# Shaping a nanobody against RD1_1191

The binding site on the UPF0102 protein RD1_1191 posed a problem of mixed chemistry. Across a helix, a loop and neighboring strands, hydrophobic side chains lay beside acidic ones. Covering a hydrophobic surface is generally favorable, but burying a carboxylate is costly unless a polar partner replaces the lost water.

Target sequence: MTQMPQTNARVHAGRMAYHAGLSAEASVIREYESHGYVFEAQRWRGQVGEIDLVLRKSGLVVFVEVKKSKSFERAALRISPTQKRRIFATGEEFVAQEPQGLLTDMRFDVALVDAAGAVQILENALSEG

Starting nanobody: EVQLVESGGGLVQPGGSLTLSCAASGFTVSSYSTAWYRQAPGKKRELVAGIFPSGIINYDDSVKGRFTISRDNAKNSVYLQMNSLRAEDTAVYYCARKKGTFTPSSDVVWGQGTLVTVSS

Modelled complex:
């Protein structure tokens, strides 16, 4: 097991840390990097949409939608079916350029950032079928 | 139960054309990502062209302008039109399906392949 699940300690530490001047996306990038991910792209635009963040870990490509939220409740994850399809299509376009093409492992996450700058990463939050 | 069956391979002269077909059963072709890969002797399997549920199409640079992928939902099939064939296009061509963008690569369904030989 090379990755720990999101824990209360992570949320707690994020809520205790205030990072003046950091954007929501910058806070998310730092959170992923603390877990061994390598940042690749911000606001990667395909033909039909845009992905907020793209990161990598050991051959896995992770696409992240960043949302500002007053709470970490899962209701904050409501993304319209149209937007979800657009995000998926954009991720498909990204991996189509990868050497492994269709075989590229990918994951679609949502990252929530509250007003205090705390970050919660919800892995696979968009991939429910 | 899920199957992909390739056909249309054969021997062709350089500069010639072939159409490969991938007949899908057990699933609706427009609901899944489908791609053509090829493998020449002693080489790794490489992407040729893909079509995704969104309708986005992508080609490997080596085949752009010469190959065209298409999807026929009424026949539940995917095609690869290959024009201006070159000796380096000689390979076994495989049709592959992935349930969606989010499934692990281990869940890819492969056909058995069809041989294309480009020889003068």
């Amino acid at each position: 097991m090379t990755q720990m699940p999101q824990t209360n300690a992570r949320v707690h530490a994020g809520r205790m840390a205030y990072h003046a001047g950091l954007s929501a996306e910058a806070s998310v990038i730092r959170e992923y990097e603390s877990h061994g991910y390598v940042f690749e792209a911000q606001r990667w635009r395909g033909q039909v949409g845009e992905i907020d963040l793209v990161l990598r870990k050991s051959g896995l490509v992770v696409f992240v939608e960043v949302k500002k939220s007053k709470s970490f409740e899962r209701a904050a994850l409501r993304i319209s079916p149209t937007q979800k399809r657009r995000i998926f299509a954009t991720g498909e376009e990204f991996v189509a350029q990868e050497p492994q093409g269709l075989l590229t492992d990918m994951r679609f996450d949502v990252a929530l950032v509250d007003a205090a700058g705390a970050v919660q990463i919800l892995e696979n939050a968009l991939s429910e079928g | 139960e899920v199957q992909l069956v390739e056909s249309g391979g054969g021997l062709v002269q350089p500069g010639g054309s072939l159409t490969l077909s991938c007949a899908a059963s057990g699933f609706t072709v427009s609901s899944y990502s489908t791609a053509w890969y090829r493998q020449a002797p002693g080489k790794k399997r490489e992407l040729v062209a893909g079509i995704f549920p969104s309708g986005i199409i992508n080609y490997d640079d080596s085949v752009k302008g010469r190959f065209t992928i298409s999807r026929d939902n009424a026949k539940n099939s995917v095609y690869l039109q290959m024009n201006s064939l070159r000796a380096e296009d000689t390979a076994v061509y495989y049709c592959a399906r992935k349930k969606g963008t989010f499934t692990p690569s281990s869940d890819v369904v492969w056909g058995q392949g069809t041989l294309v030989t480009v020889s003068s």

All structures and binding outcomes here were computed, and none was checked by experiment. Each candidate was compared with the parent sequence, the best design up to that point. Numbering is sequential along each chain, without an antibody scheme, and residues belong to the binder unless assigned to the target.

## The target's helix and adjoining loop

Swapping in F52K/S105I left the nanobody a far weaker predicted binder. In CDR2, F52 had rested on the target's helix at E92 and A96. In CDR3, S105 had packed against target L103 and hydrogen-bonded to target D105 through both backbone and side chain. The candidate could not be placed reliably, so its contacts were unknown, as was each mutation's share of the loss.

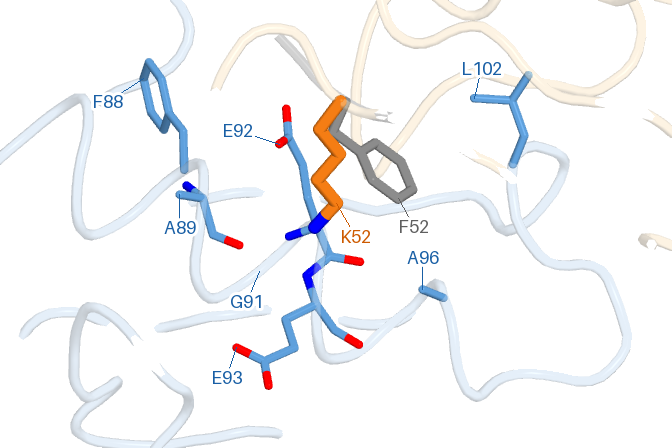
F52K is overlaid on the parent's pose near target E92 and A96, with the old side chain gray, the new one orange and target residues blue. The close-ups each come from a single predicted structure, whose polar contacts are dashed; the text follows the consensus of the predictions, so the two can differ.

For S105M, the model indicated impaired binding, again without a dependable pose. Methionine could not have reproduced the serine hydroxyl's bond to target D105, and its longer side chain may have been hard to fit against the loop.

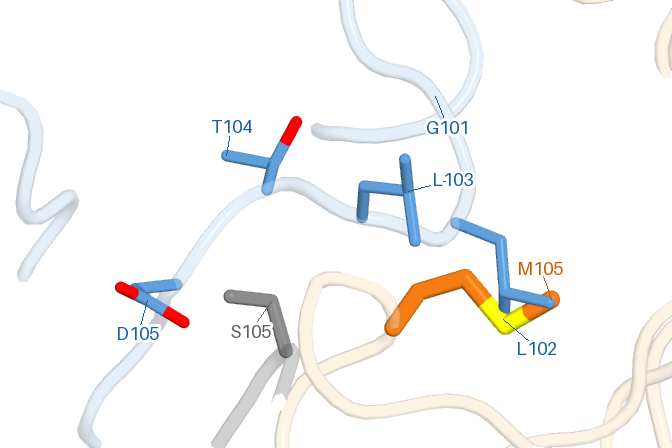
S105M is overlaid on the parent's pose beside target L103, T104 and D105.

## CDR2 and CDR3 around target F88 and E92

Taken alone, F102Y was predicted to bind more tightly than the parent sequence, and it was carried forward. This CDR3 ring kept its contacts with target F88 and F108 and added packing on target E92 and M106. It also hydrogen-bonded to target E92 and, through its backbone, to target S127. Tyrosine plausibly suited a hydrophobic patch with an acidic rim. Elsewhere, P104 gained contact with target L60 and R107, while K98, T101 and S105 each lost a hydrogen bond.

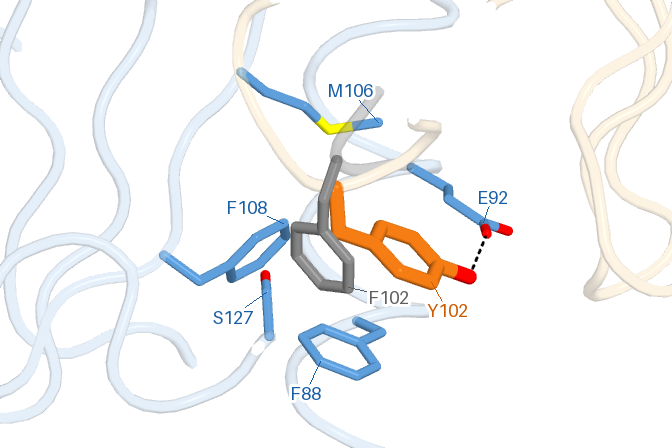
F102Y is shown among target F88, E92, M106, F108 and S127.

The P53G candidate was dropped for weaker predicted binding. Both proline and glycine only grazed target E92 from CDR2, but P104 lost its packing on target L60 and R107 even as K98 and S105 regained hydrogen bonds. The local contacts explained little, though glycine may have loosened a loop that proline held in shape.

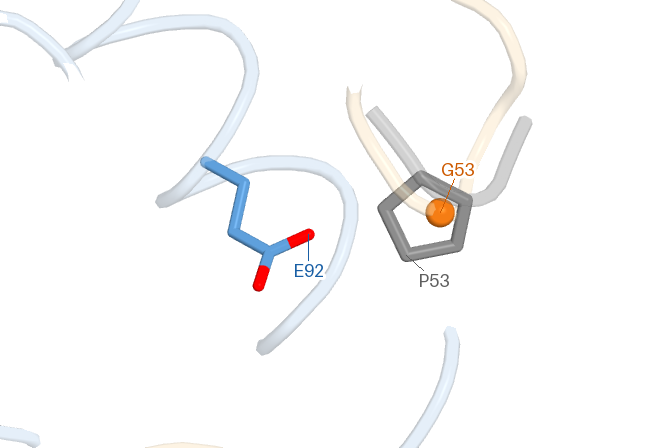
P53G is shown near target E92, with the parent laid onto the new pose.

Predicted binding by P53F/T101L/T103V trailed that of the parent sequence. F53 reached target A89 and made a backbone hydrogen bond to target E92, but in CDR3, L101 found no lasting contact and V103 only brushed target M106. The pose shifted, breaking the bonds from S54 to target E92, K98 to target D105 and Y102 to target S127. No single mutation could be blamed.

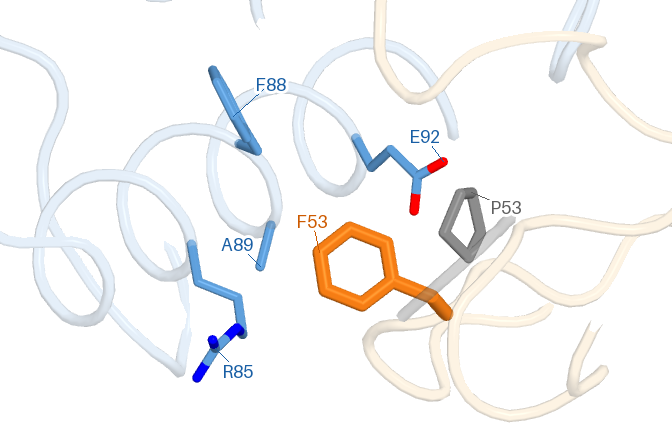
P53F is shown beside target R85, F88, A89 and E92.

Introducing Y102W weakened modelled binding. Tryptophan still lay against target F88, M106 and F108, but lacked tyrosine's hydrogen bonds to target E92 and S127. A larger aromatic surface apparently did not make up for those polar contacts.

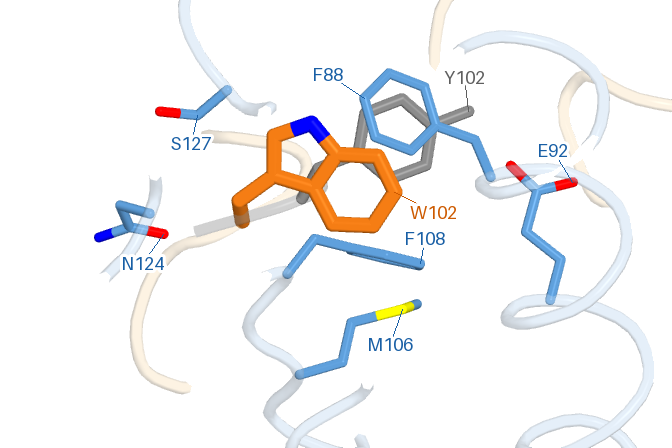
Y102W is shown with target F88, E92, M106, F108 and S127.

The model's output for P53Y was impaired binding. Like proline, tyrosine scarcely met target E92. Although S54 and K98 gained contacts, Y102 lost its hold on target E92 and M106, suggesting that bulk in CDR2 could disturb the seating of CDR3.

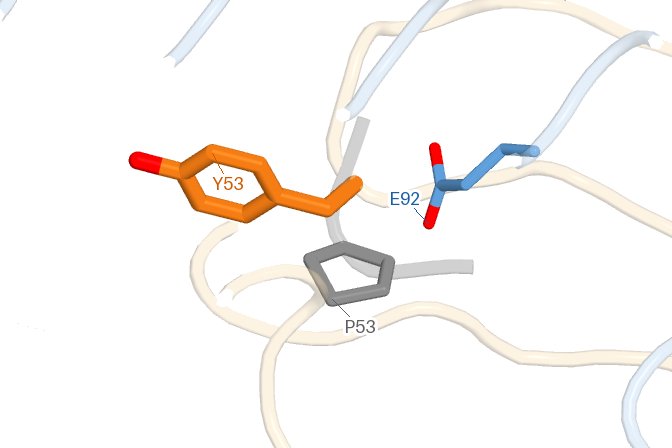
P53Y is shown next to target E92.

Taken together, Y32S/G100N/T101L gave tighter predicted binding, and this candidate became the parent sequence. Position 32 in CDR1 and position 100 in CDR3 had no persistent target contact before or after. Where T101 had only skimmed target M106, L101 packed against target F88, G91, E92, M106 and F108. That hydrophobic burial may have outweighed losing the K98 salt bridge to target D105 and the Y102 hydrogen bond to target E92. However, T101L was not tested alone, and it had made no such contacts alongside P53F/T103V.

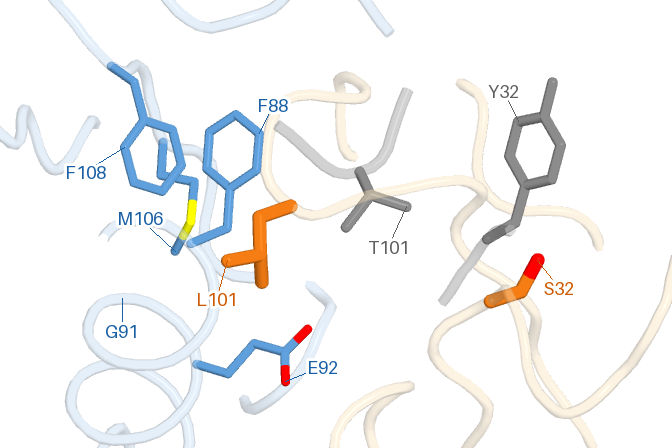
T101L and Y32S are shown with target F88, G91, E92, M106 and F108.

The F52K/I56N/P104R candidate was discarded, with far worse predicted binding and no credible pose. F52 had covered target E92, V95 and A96, I56 had lain on target E92 and E93, and P104 had lightly touched target D105. Positive charges might seem natural partners for these acids, but the helix may have needed nonpolar cover more.

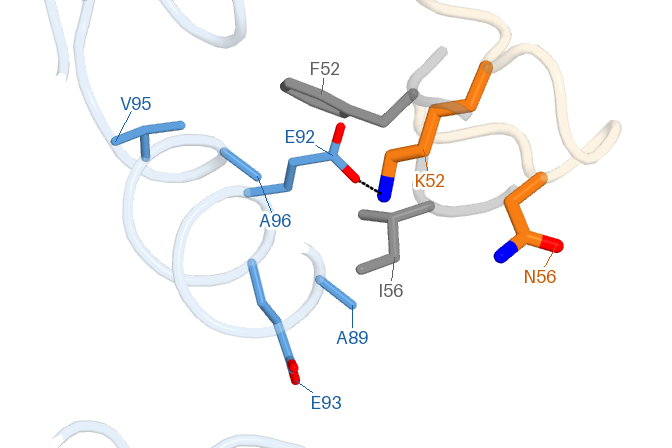
F52K and I56N are shown by target E92, E93, V95 and A96.

Computed binding by L101F/Y102H fell short of the parent sequence's. F101 retained target F88, M106 and F108 but lost target G91 and E92. H102 still touched target S127, though it no longer bonded to that backbone or reached target F88. The new pair of rings seemed to fit the patch less well than leucine and tyrosine.

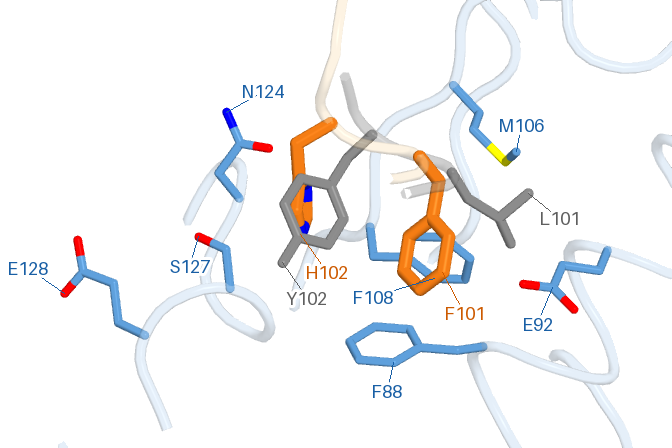
L101F and Y102H are shown among target F88, E92, M106, F108 and S127.

## CDR3 along target D105 and M106

Swapping in T34V/S105G produced a stronger predicted binder, and both mutations were kept. Position 34 in CDR1 remained at the fringe of target L102. G105 gave up serine's side-chain contacts but kept the backbone hydrogen bond to target D105. Meanwhile, K98 recovered its salt bridge to that aspartate, F52 reached target L102 and P53 settled on target E92, although L101 left target F108. Glycine may have let CDR3 sit more comfortably, but its effect was not separated from that of T34V.

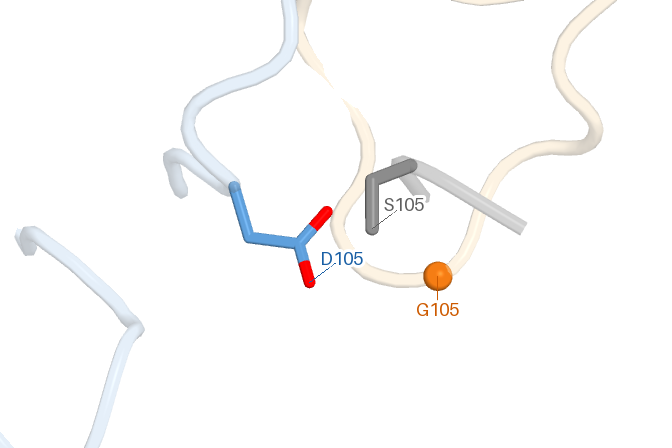
S105G is shown beside target D105, with the parent laid onto the new pose.

For I51V/Y102V, the model returned greatly impaired binding. Position 51 in CDR2 hardly touched target L102 in either form. In the parent, Y102 had once more packed on target F88, E92, M106 and F108 and bonded to target E92 and S127, whereas V102 merely brushed target M106 and N124. Losing the ring was the likelier cause.

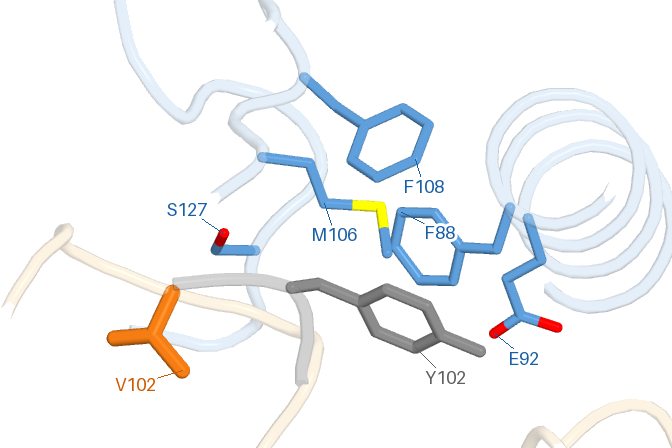
Y102V is shown with target F88, E92, M106, F108 and S127.

As a set, P53Y/L101W/G105Y was expected to bind far less tightly than the parent sequence. Y53 traded packing on target E92 for a backbone hydrogen bond, and Y105 added packing on target D105. W101, however, only grazed target E92, where leucine had engaged target E92, L102 and M106. Three enlarged side chains may have been more than the interface could accommodate.

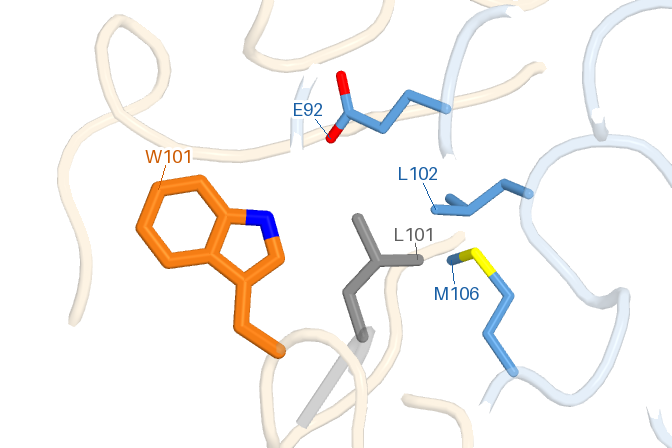
L101W is shown near target E92, L102 and M106.

## The target's leucine pair and the interface rim

The S33R/F52Y candidate was set aside for much weaker predicted binding. In CDR1, R33 kept serine's packing on target L102, bonded to that residue's backbone and also reached target L103. Y52 touched the same residues as F52. These contacts did not explain the loss, though burying a charge or a hydroxyl near the leucines could have carried a cost.

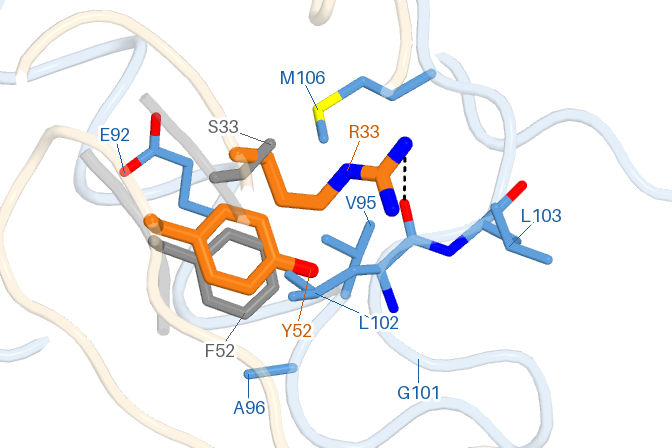
F52Y and S33R are shown with target E92, V95, A96, L102 and L103.

Modelled binding by K98Y lagged behind that of the parent sequence. Tyrosine preserved this CDR3 position's packing on target L103 but could not form a salt bridge with target D105. S33 and A35 also lost contact with target L102, and framework Y37 lost its bond to the backbone of target Q100. Lysine's charge may have helped hold the binder against this loop.

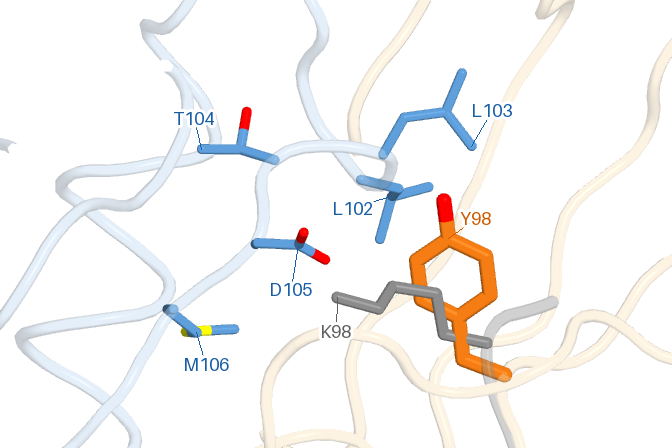
K98Y is shown beside target L102, L103, T104, D105 and M106.

Introducing T103V left predicted binding about the same, and the parent sequence was retained. Threonine had made only glancing contact with target M106 and S127, and the similarly sized valine added equally faint contact with target N124 and G129. The hydroxyl appeared to matter little here.

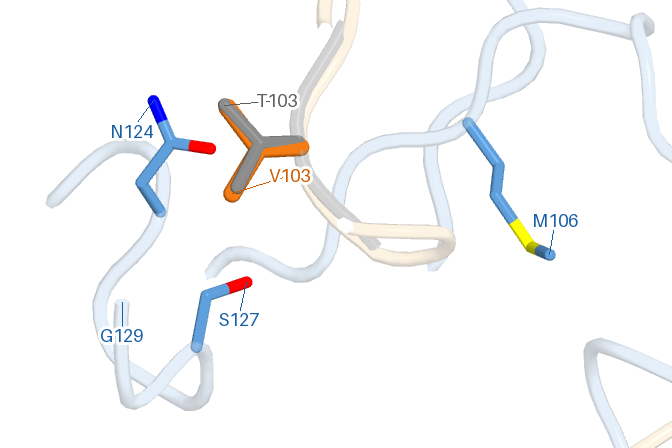
T103V is shown near target M106, N124, S127 and G129.

The model reported severely impaired binding for F52M/Y102I. M52 met target E93 and A96 but lost target E92, V95 and L102, while I102 packed only on target F88 and S127. The pose moved, and P53 and S54 lost contacts with the helix. Hydrophobicity alone seemed insufficient to replace the two flat rings, although their separate contributions were unresolved.

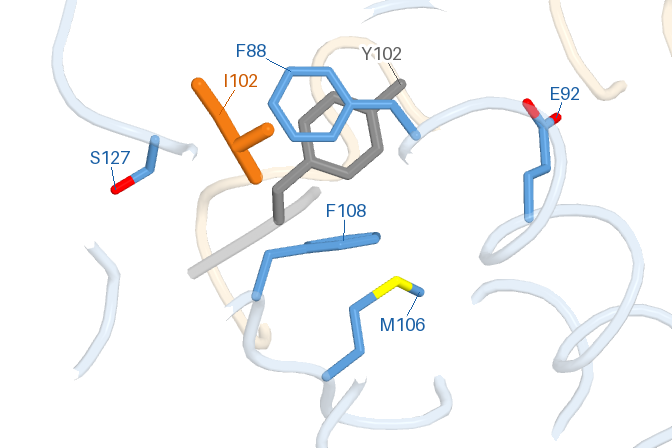
Y102I is shown among target F88, E92, M106, F108 and S127.

On its own, N58W was predicted to bind less tightly than the parent sequence. This CDR2 asparagine had packed on target A96 and hydrogen-bonded to its backbone. Tryptophan only skimmed target A96 and L102, and L101 lost contact with target E92. A small amide probably matched the end of the helix better.

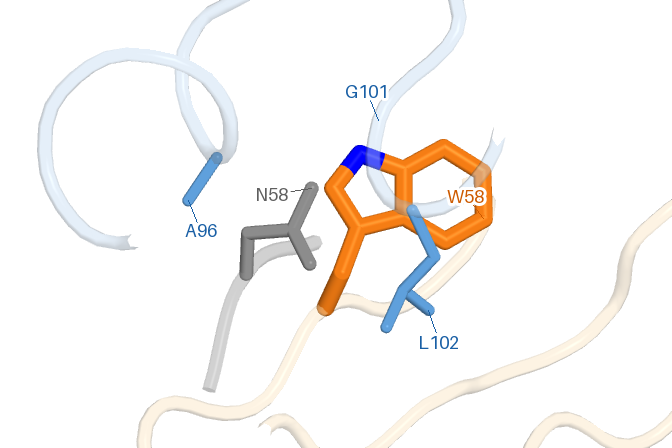
N58W is shown beside target A96, G101 and L102.

## The interface as a whole

The best design carried Y32S/T34V/G100N/T101L/F102Y/S105G. Its predicted binding was far better than the starting nanobody's, and its interface was modelled with confidence.

Final sequence: EVQLVESGGGLVQPGGSLTLSCAASGFTVSSSSVAWYRQAPGKKRELVAGIFPSGIINYDDSVKGRFTISRDNAKNSVYLQMNSLRAEDTAVYYCARKKNLYTPGSDVVWGQGTLVTVSS

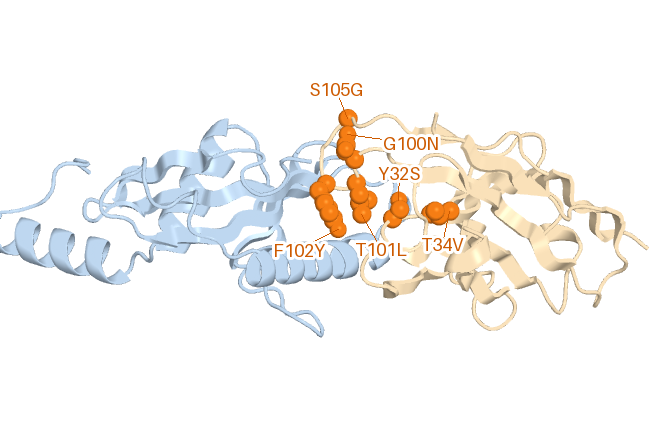
The final complex is shown with the target pale blue, the binder pale orange and side chains that differ from the start as orange spheres.

Around target F88, E92 and M106, the predictions favored tyrosine at binder position 102, combining a ring with a hydrogen-bonding group, next to leucine at 101. Along the target's helix, they favored keeping nonpolar F52, P53 and I56, with small polar S54 and N58 supplying hydrogen bonds. At the target's loop, they favored a positive K98 and a compact G105 facing target D105, while S33, A35, Y37, V108 and W110 covered target L102 and L103. The support for F52, I56, L101 and G105 came from combined mutations and was therefore less direct.

The predictions argued against replacing the proline at 53, exchanging the tyrosine at 102, removing the charge at 98, or adding bulk at 58 or 105. Candidates with aromatic rings at 101 or extra positive charges also fared worse, despite the site's acids. The favored binder covered the hydrophobic surfaces with closely fitting side chains and offered well-placed polar partners to target E92 and D105.